# Side-chain edits in a nanobody directed at a U2A'/phosphoprotein 32 domain

The target was a eukaryotic U2A'/phosphoprotein 32 family A C-terminal domain-containing protein.

Target sequence: MHLRGYKAPAIENFGSTHDQFDTVDLTDNEIRKLDGFPLLKRLKHIILTDNKIIRIAEDLTFQVPNLETLILSGNNFAELKDLDPLSLCKNLTFLTLAQCPVALKPNYRLYVVFRIPNVSLLMSVLVSYFFIK

Starting nanobody, the binder (numbered sequentially along the chain): QVQLVESGGGSAQPGGSLRLSCAVSGSISDEYVLGWFRQAPGKQRELVARISSQEDLINYADSVKGRFTISRDNGWNTVYLQSNSLKPEDSAVYYCNVIDVPPGTDGVKKYWGQGTQVTVSS

Structure prediction before any mutation:
């Protein structure tokens, strides 16, 4: 499902009609919080490249319980502790925060692996081609 | 090639203690996370404890806080889990885990031991 470039400020527009997709592309919006999903059990891959995100909902794992891939490149995350809600996402294996201020913090990679133990790929580059098919 | 070998499992009575050890052989980077996980029959594997290579990050599952202590041997790649005040609920296969986080790379390398059984009688 492709929702690119709408200048949307929030995710809350998602209704039950979106629980038929495993992938959502929200690239190039103005989203400020990774929050506001309804219960989306089928959603596994979220692309949020080039948004304004600084916060993650503490209950994100209840909104998207089967999340596997999270692309947050080009957002505004600045503090390592703001990633902590992702520790509850049991299936999260692929993460990127490339071009976020947080990725420049000392020990960023070690912190992410410590807090999010199932992550096996912490990419430094955008990999949007992975989801175009 | 990195290998992990757990030892120190066995049987205990409630309130007893066991010390689990994990010998890490092979080459890993200077940045890594060491951990202990456990899995009881019919349940999912759960984190018990973990410690970063710099020892500035330590985390325990709520169910073991104040009873279990993770540590490592300086100069050797051995991780320990001192398990005190054991309860029947602590019965599980305990797995050692290392996550190697080489600087300047995109991926991480995860290694698991074969596990050691801990049984606490009811």
């Amino acid at each position: 499902m492709h929702l690119r470039g709408y200048k949307a400020p929030a995710i809350e527009n998602f209704g039950s009609t979106h629980d038929q997709f495993d992938t959502v592309d929200l690239t190039d919006n103005e989203i400020r919080k990774l929050d506001g999903f309804p219960l989306l059990k089928r959603l596994k891959h979220i692309i949020l490249t080039d948004n304004k995100i600084i916060r993650i909902a503490e209950d994100l794992t209840f909104q998207v319980p089967n999340l596997e891939t999270l692309i947050l490149s080009g957002n505004n995350f600045a503090e390592l502790k703001d990633l902590d809600p992702l520790s509850l996402c049991k299936n999260l294996t692929f993460l990127t925060l490339a071009q976020c201020p947080v990725a420049l913090k000392p020990n960023y990679r070690l912190y992410v692996v410590f807090r999010i133990p199932n992550v096996s790929l912490l990419m430094s580059v955008l990999v949007s081609y992975f989801f175009i098919k | 090639q990195v290998q992990l070998v757990e030892s120190g499992g066995g049987s205990a009575q409630p309130g007893g203690s066991l010390r689990l050890s994990c010998a890490v052989s092979g080459s890993i980077s200077d940045e890594y996370v060491l951990g202990w996980f456990r899995q009881a029959p019919g349940k999912q594997r759960e984190l018990v404890a973990r410690i970063s290579s710099q020892e500035d990050l330590i985390n325990y599952a709520d169910s073991v806080k104040g009873r279990f202590t993770i540590s490592r041997d300086n100069g050797w790649n051995t991780v320990y889990l001192q398990s005190n005040s054991l309860k029947p609920e602590d019965s599980a296969v305990y797995y050692c885990n290392v996550i190697d986080v080489p600087p300047g790379t995109d991926g991480v390398k995860k290694y698991w031991g074969q596990g050691t059984q801990v049984t606490v009688s009811s």

Nothing was measured experimentally; all structures and binding effects were computational predictions.

## Tyrosine in place of Thr105

Tyrosine in place of Thr105, in the binder's CDR3, left predicted affinity essentially unchanged. Both residues hydrogen-bonded to target Arg109 through their backbone, which probably made the side chain unimportant. Binder Gln54 gained a hydrogen bond to target Asn107, but the starting design remained the incumbent, the best so far.

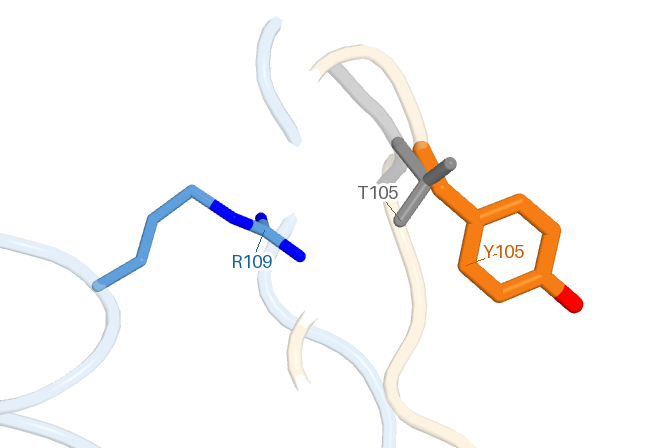
Tyrosine in place of Thr105 beside target Arg109, with the old side chain gray, the new one orange and target residues blue. Only one of the repeated predictions is pictured each time, with dashes for its possible hydrogen bonds; only those that persist from model to model count as bonds in the text.

## Phenylalanine in place of Asp106 and tryptophan in place of Val108

This pair of CDR3 edits was predicted to weaken binding and was dropped. Binder Asp106 had hydrogen-bonded to target Arg109, Leu122 and Ser124 and packed against Met123, while binder Val108 paired its backbone with target Ser120. The mutant could not be placed reliably, so crowding of these contacts by the two aromatic rings remained conjecture.

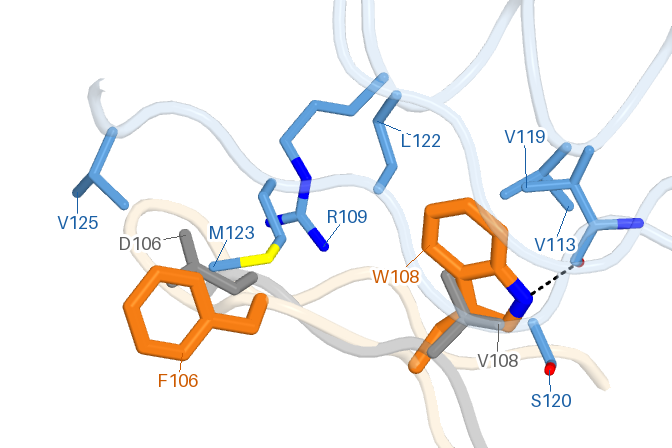
Phenylalanine in place of Asp106 and tryptophan in place of Val108, near target Arg109, Ser120, Leu122 and Met123.

## Methionine in place of Val33, valine in place of Arg50, tyrosine in place of Ile58 and tyrosine in place of Asp106

These edits, spanning all three CDRs, brought a large predicted loss and were discarded. Binder Val33 and Arg50 had packed against target Phe114, which Ile58 only grazed. Valine could not reproduce the hydrogen bond from Arg50 to the Phe114 backbone, but with no dependable model of the complex, no single edit could be blamed.

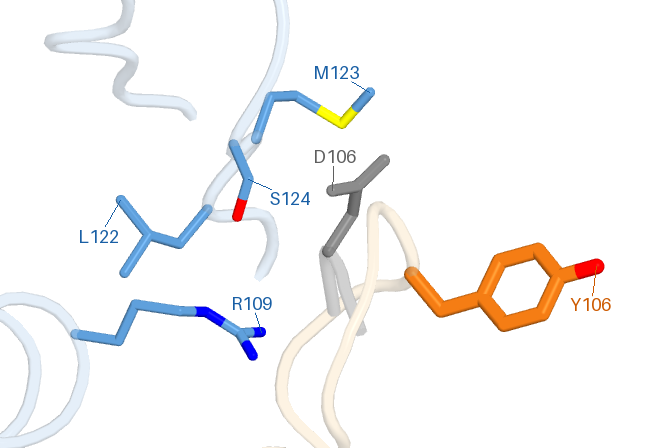
Tyrosine in place of Asp106, with target Arg109, Leu122, Met123 and Ser124.

## Lysine in place of Arg50

Lysine in place of Arg50, in CDR2, was expected to enhance affinity, and this mutant became the incumbent. Lysine kept both the packing and the backbone hydrogen bond at target Phe114, while giving up contact with target Pro117. Its slimmer cationic tip may have fitted the site more easily. Binder Gln54 also bonded to target Asn107, although that bond had brought no gain in the first mutant.

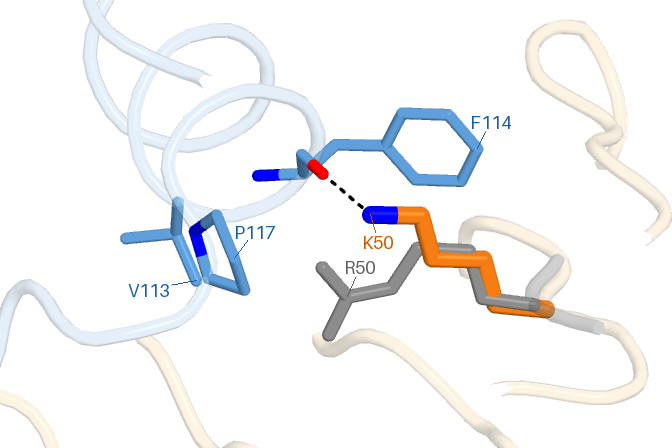
Lysine in place of Arg50, with target Val113, Phe114 and Pro117.

## Serine in place of Asp106

With serine in place of Asp106, in CDR3, the mutant ranked about level with the incumbent, which was retained. Serine preserved the backbone pairing with target Leu122 and the packing on Met123, but lost both hydrogen bonds to Ser124. Those bonds, and the negative charge, apparently contributed little.

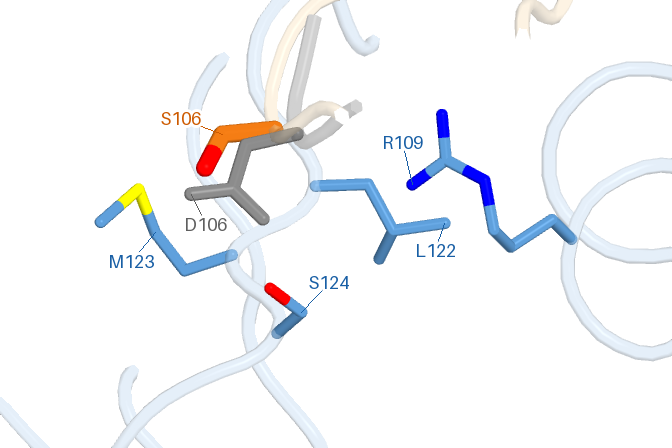
Serine in place of Asp106, with target Arg109, Leu122, Met123 and Ser124.

## Glutamate in place of Thr105 and leucine in place of Lys110

The mutant carrying these CDR3 edits was expected to be a weaker binder and was set aside. Glutamate kept the backbone bond to target Arg109. Binder Lys110, however, had donated hydrogen bonds to the backbone of target Pro117, Asn118 and Val119, whereas leucine, lacking an amine, made no lasting contact. This was a plausible cause, though binder Gln54 and Leu57 also lost their respective contacts with target Asn107 and Tyr111.

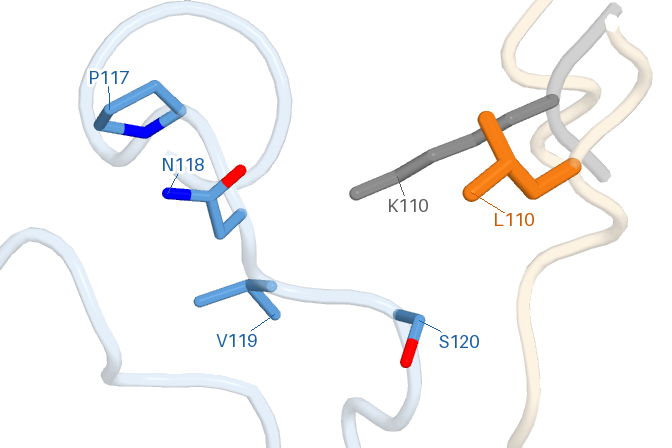
Leucine in place of Lys110, with target Pro117, Asn118, Val119 and Ser120.

## Asparagine in place of Tyr32 and asparagine in place of Gln54

Together, these edits in CDR1 and CDR2 were predicted to strengthen binding, and both were carried forward. Binder position 32 only brushed target Leu110, before and after. At position 54, the shorter amide exchanged a hydrogen bond to target Asn107 for packing on Leu110. Covering that hydrophobic side chain may have helped, but neither edit was tested alone.

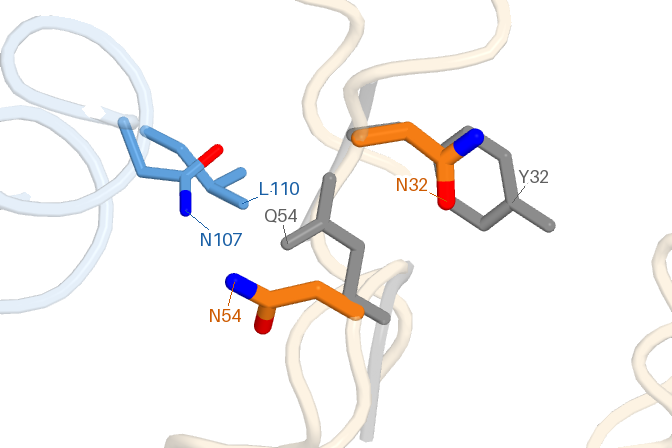
Asparagine in place of both Gln54 and Tyr32, with target Asn107 and Leu110.

## Histidine in place of Asn32, lysine in place of Ile58, glutamate in place of Asp100 and leucine in place of Val101

This combination ranked far lower, leaving the incumbent in place. Binder positions 32, 58 and 100 stayed peripheral. In CDR3, Leu101 kept valine's packing on target Arg109 and Val113, reached Leu110 and added a backbone bond to Arg109. Elsewhere, binder Ser52 shifted from target Leu110 to Phe114, and binder Leu57 left target Tyr111. The larger leucine may have displaced CDR2, but the contacts did not clearly explain so large a predicted loss.

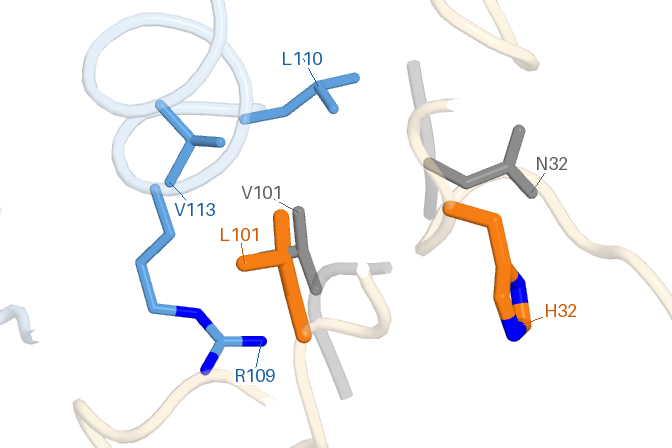
Leucine in place of Val101 and histidine in place of Asn32, with target Arg109, Leu110 and Val113.

## Valine in place of Ile51

Valine in place of Ile51, in CDR2, made no appreciable difference to predicted binding and was not adopted. Both residues lay at the fringe of target Phe114, so removing one carbon presumably altered little at the interface.

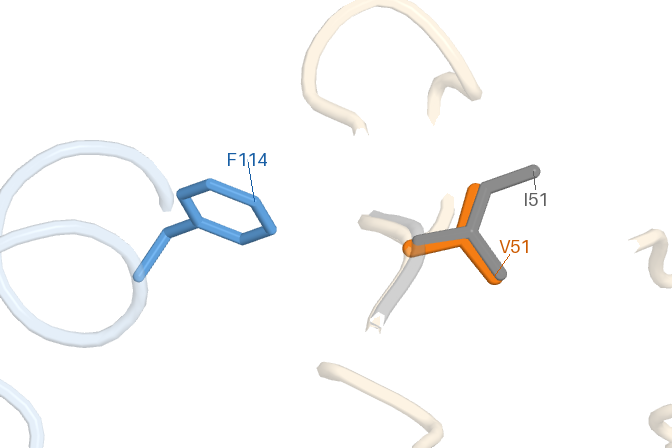
Valine in place of Ile51, with target Phe114.

## Tyrosine in place of Val33, tryptophan in place of Pro102, isoleucine in place of Asp106 and tryptophan in place of Gly107

These CDR1 and CDR3 edits were expected to reduce affinity sharply, and none was kept. Binder Val33 had rested on target Phe114, binder Pro102 had made a backbone bond to target Arg109, and binder Asp106 had engaged target Leu122 to Ser124. No convincing binding arrangement emerged. Added bulk, or replacing loop-shaping proline and glycine, could have been responsible.

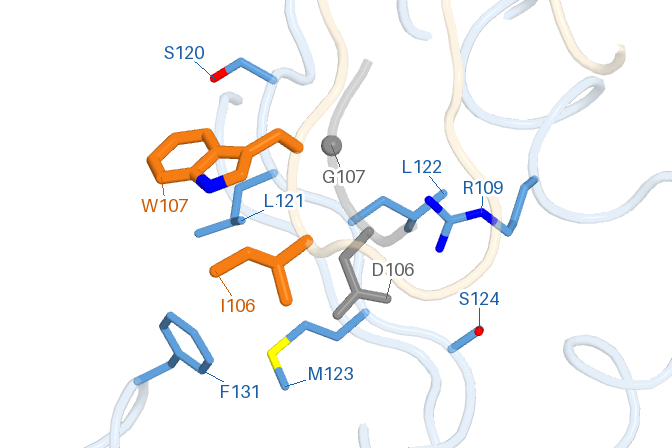
Isoleucine in place of Asp106 and tryptophan in place of Gly107, near target Arg109 and Ser120 to Ser124.

## Arginine in place of Lys50, glutamine in place of Asn54, leucine in place of Pro102 and phenylalanine in place of Val108

A predicted loss followed these CDR2 and CDR3 edits, and the incumbent stood. Binder Arg50 and Leu102 preserved their predecessors' contacts, while Gln54 returned from target Leu110 to Asn107. Binder Phe108 packed against target Val113, Val119, Ser120 and Leu122, but lost the backbone pairing with Ser120, and binder Val101 slid from target Val113 to Leu110. Because two edits reversed earlier accepted ones, the phenylalanine could not be judged separately.

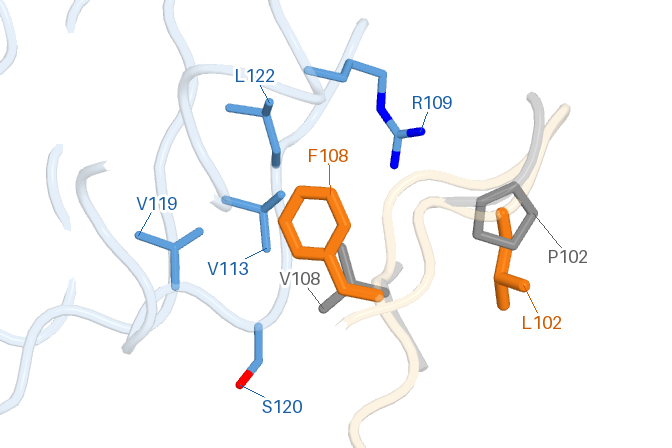
Phenylalanine in place of Val108 and leucine in place of Pro102, with target Arg109, Val113, Val119, Ser120 and Leu122.

## Isoleucine in place of Leu57

Isoleucine in place of Leu57, in CDR2, was predicted to weaken binding and was rejected. Leucine had bridged target Tyr111 and Phe114; isoleucine, which branches nearer the backbone, reached only Phe114. New contacts from binder Ser52 and Gly107 did not compensate. Since the two side chains are isomers, shape seemed to matter here beyond hydrophobicity.

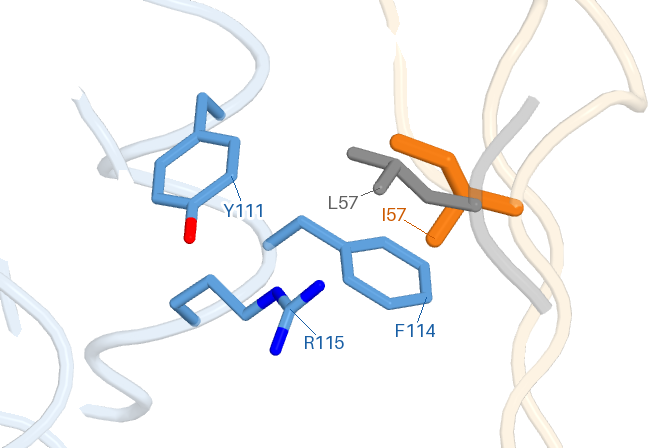
Isoleucine in place of Leu57, with target Tyr111, Phe114 and Arg115.

## Glutamate in place of Lys50, threonine in place of Ser53, aspartate in place of Leu57 and proline in place of Asp106

This mutant was expected to be a much weaker binder and was abandoned. Its position on the target was uncertain, so any explanation rested on chemistry. In CDR2, glutamate could not donate lysine's hydrogen bond to the target Phe114 backbone, and aspartate put a charge where leucine had met two aromatic rings. Binder Ser53 had been marginal, while proline in CDR3 may have disturbed the backbone pairing with target Leu122.

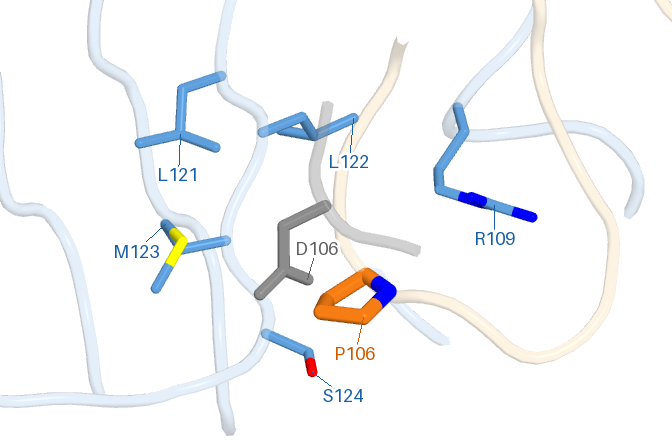
Proline in place of Asp106, with target Arg109 and Leu121 to Ser124.

## Leucine in place of Glu55, threonine in place of Ile58, arginine in place of Gly107 and threonine in place of Val108

These CDR2 and CDR3 edits produced a predicted gain, and all four entered the incumbent. Binder Glu55 had lacked a stable contact, whereas leucine packed against target Asn107 and Tyr111. Binder Glu31 and Asn54 also engaged that asparagine, and binder Ser52 moved from target Leu110 to Phe114. The other three new side chains made only glancing contact, and the CDR3 backbone pairings with target Ser120 and Leu122 disappeared. Broader packing around CDR2 may have outweighed these losses, although no edit was isolated.

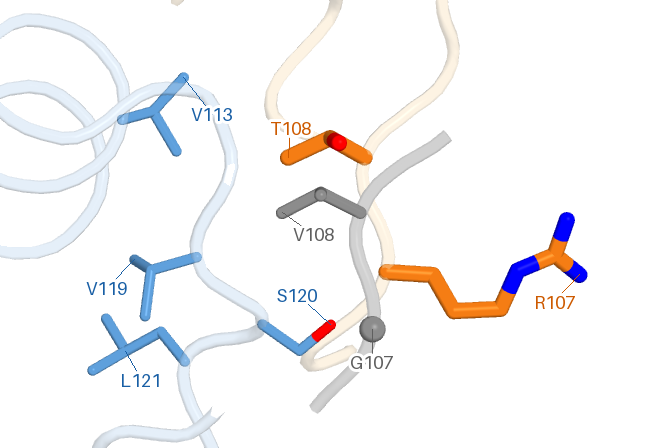
Threonine in place of Val108 and arginine in place of Gly107, with target Val113, Val119, Ser120 and Leu121.

## Alanine in place of Val33, valine in place of Thr58, arginine in place of Pro102 and serine in place of Thr108

With these edits the design ranked far lower, and the incumbent was kept. Binder positions 58 and 108 had scarcely met the target, making the other two likelier causes. Alanine offered less surface to target Phe114, and arginine brought a positive charge near target Arg109. No trustworthy complex was obtained to check either idea.

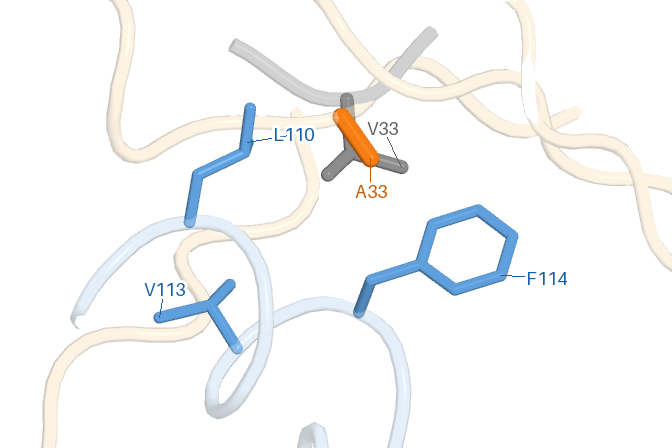
Alanine in place of Val33, laid onto the earlier design's pose, with target Leu110, Val113 and Phe114.

## Arginine in place of Lys50, alanine in place of Ser52, glutamine in place of Asn54 and glutamate in place of Leu57

Remodelling CDR2 in this way was expected to reduce affinity greatly, and the edits were discarded. Binder Arg50 left target Phe114 for Pro117 and the Val113 backbone. Binder Gln54 drew back from target Asn107 and Leu110, binder Glu57 lost target Tyr111, and binder Glu31 lost its hydrogen bond. Extra packing by binder Ala52 and Leu55 apparently could not offset these changes.

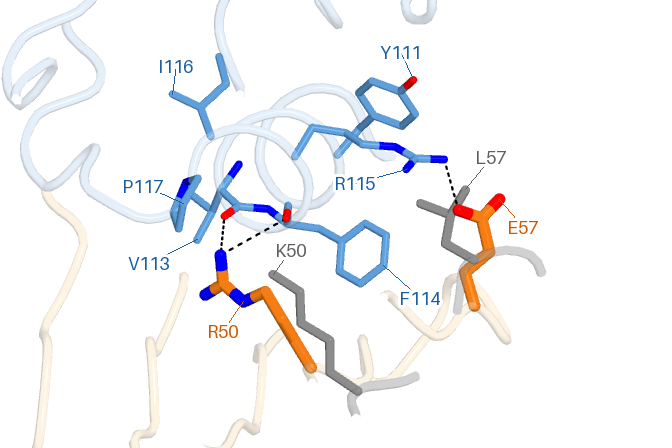
Arginine in place of Lys50 and glutamate in place of Leu57, near target Tyr111, Val113, Phe114 and Pro117.

## Leucine in place of Val33 and asparagine in place of Ser52

These enlargements in CDR1 and CDR2 gave a large predicted loss and were not retained. Binder Leu33 extended beyond target Phe114 to Leu110 and Val113, while binder Asn52 moved from Phe114 to Leu110. The CDR3 backbone pairings returned, but binder Glu31 lost its bond to target Asn107, and binder Asn54 traded its packing for a hydrogen bond there. The larger residues may have pushed their neighbours out of position.

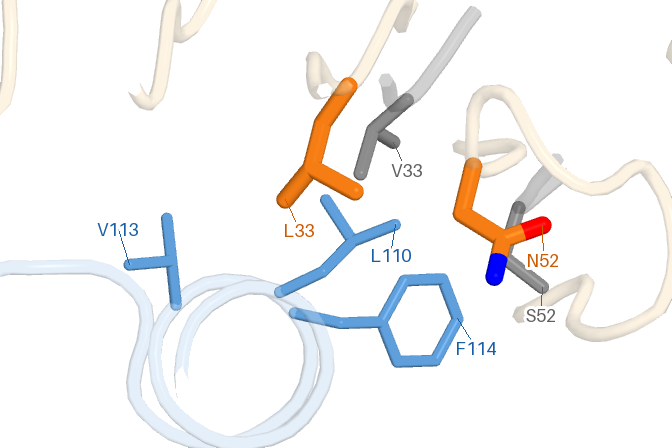
Leucine in place of Val33 and asparagine in place of Ser52, with target Leu110, Val113 and Phe114.

## The final design and the target's preferences

The best design was the mutant that introduced Leu55. It ranked far higher than the start, with a moderately confident predicted interface, and carried Asn32, Lys50, Asn54, Leu55, Thr58, Arg107 and Thr108.

Final sequence: QVQLVESGGGSAQPGGSLRLSCAVSGSISDENVLGWFRQAPGKQRELVAKISSNLDLTNYADSVKGRFTISRDNGWNTVYLQSNSLKPEDSAVYYCNVIDVPPGTDRTKKYWGQGTQVTVSS

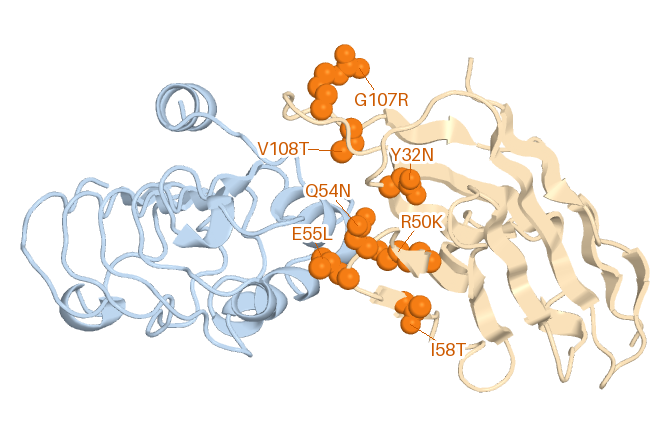
The final complex, with the target pale blue, the binder pale orange and side chains differing from the start as orange spheres.

The predictions favored close coverage of the target's helical face, centred on Phe114, which binder Val33, Lys50, Ser52, Leu57 and Asn59 surrounded. Single edits supported lysine over arginine at position 50, bonding to the Phe114 backbone, and leucine over isoleucine at 57, spanning Tyr111 and Phe114. Combined edits suggested compact residues at 33 and 52, a short amide at 54 against target Leu110, and a hydrophobic side chain at 55 against target Tyr111 and Asn107, with binder Glu31 bonding to the latter.

In CDR3, aliphatic Ile99 and Val101 covered target Val113, the backbones of binder residues 102 and 105 held target Arg109, and binder Asp106 rested on target Met123. Tyrosine at 105 and serine at 106 were tolerated.

The predictions disfavored mutants that replaced binder Val33 or Lys110, placed acidic residues at 50 or 57, or put bulky hydrophobic residues at 106 to 108, although each such edit came with others. Additional contacts alone did not ensure a predicted gain.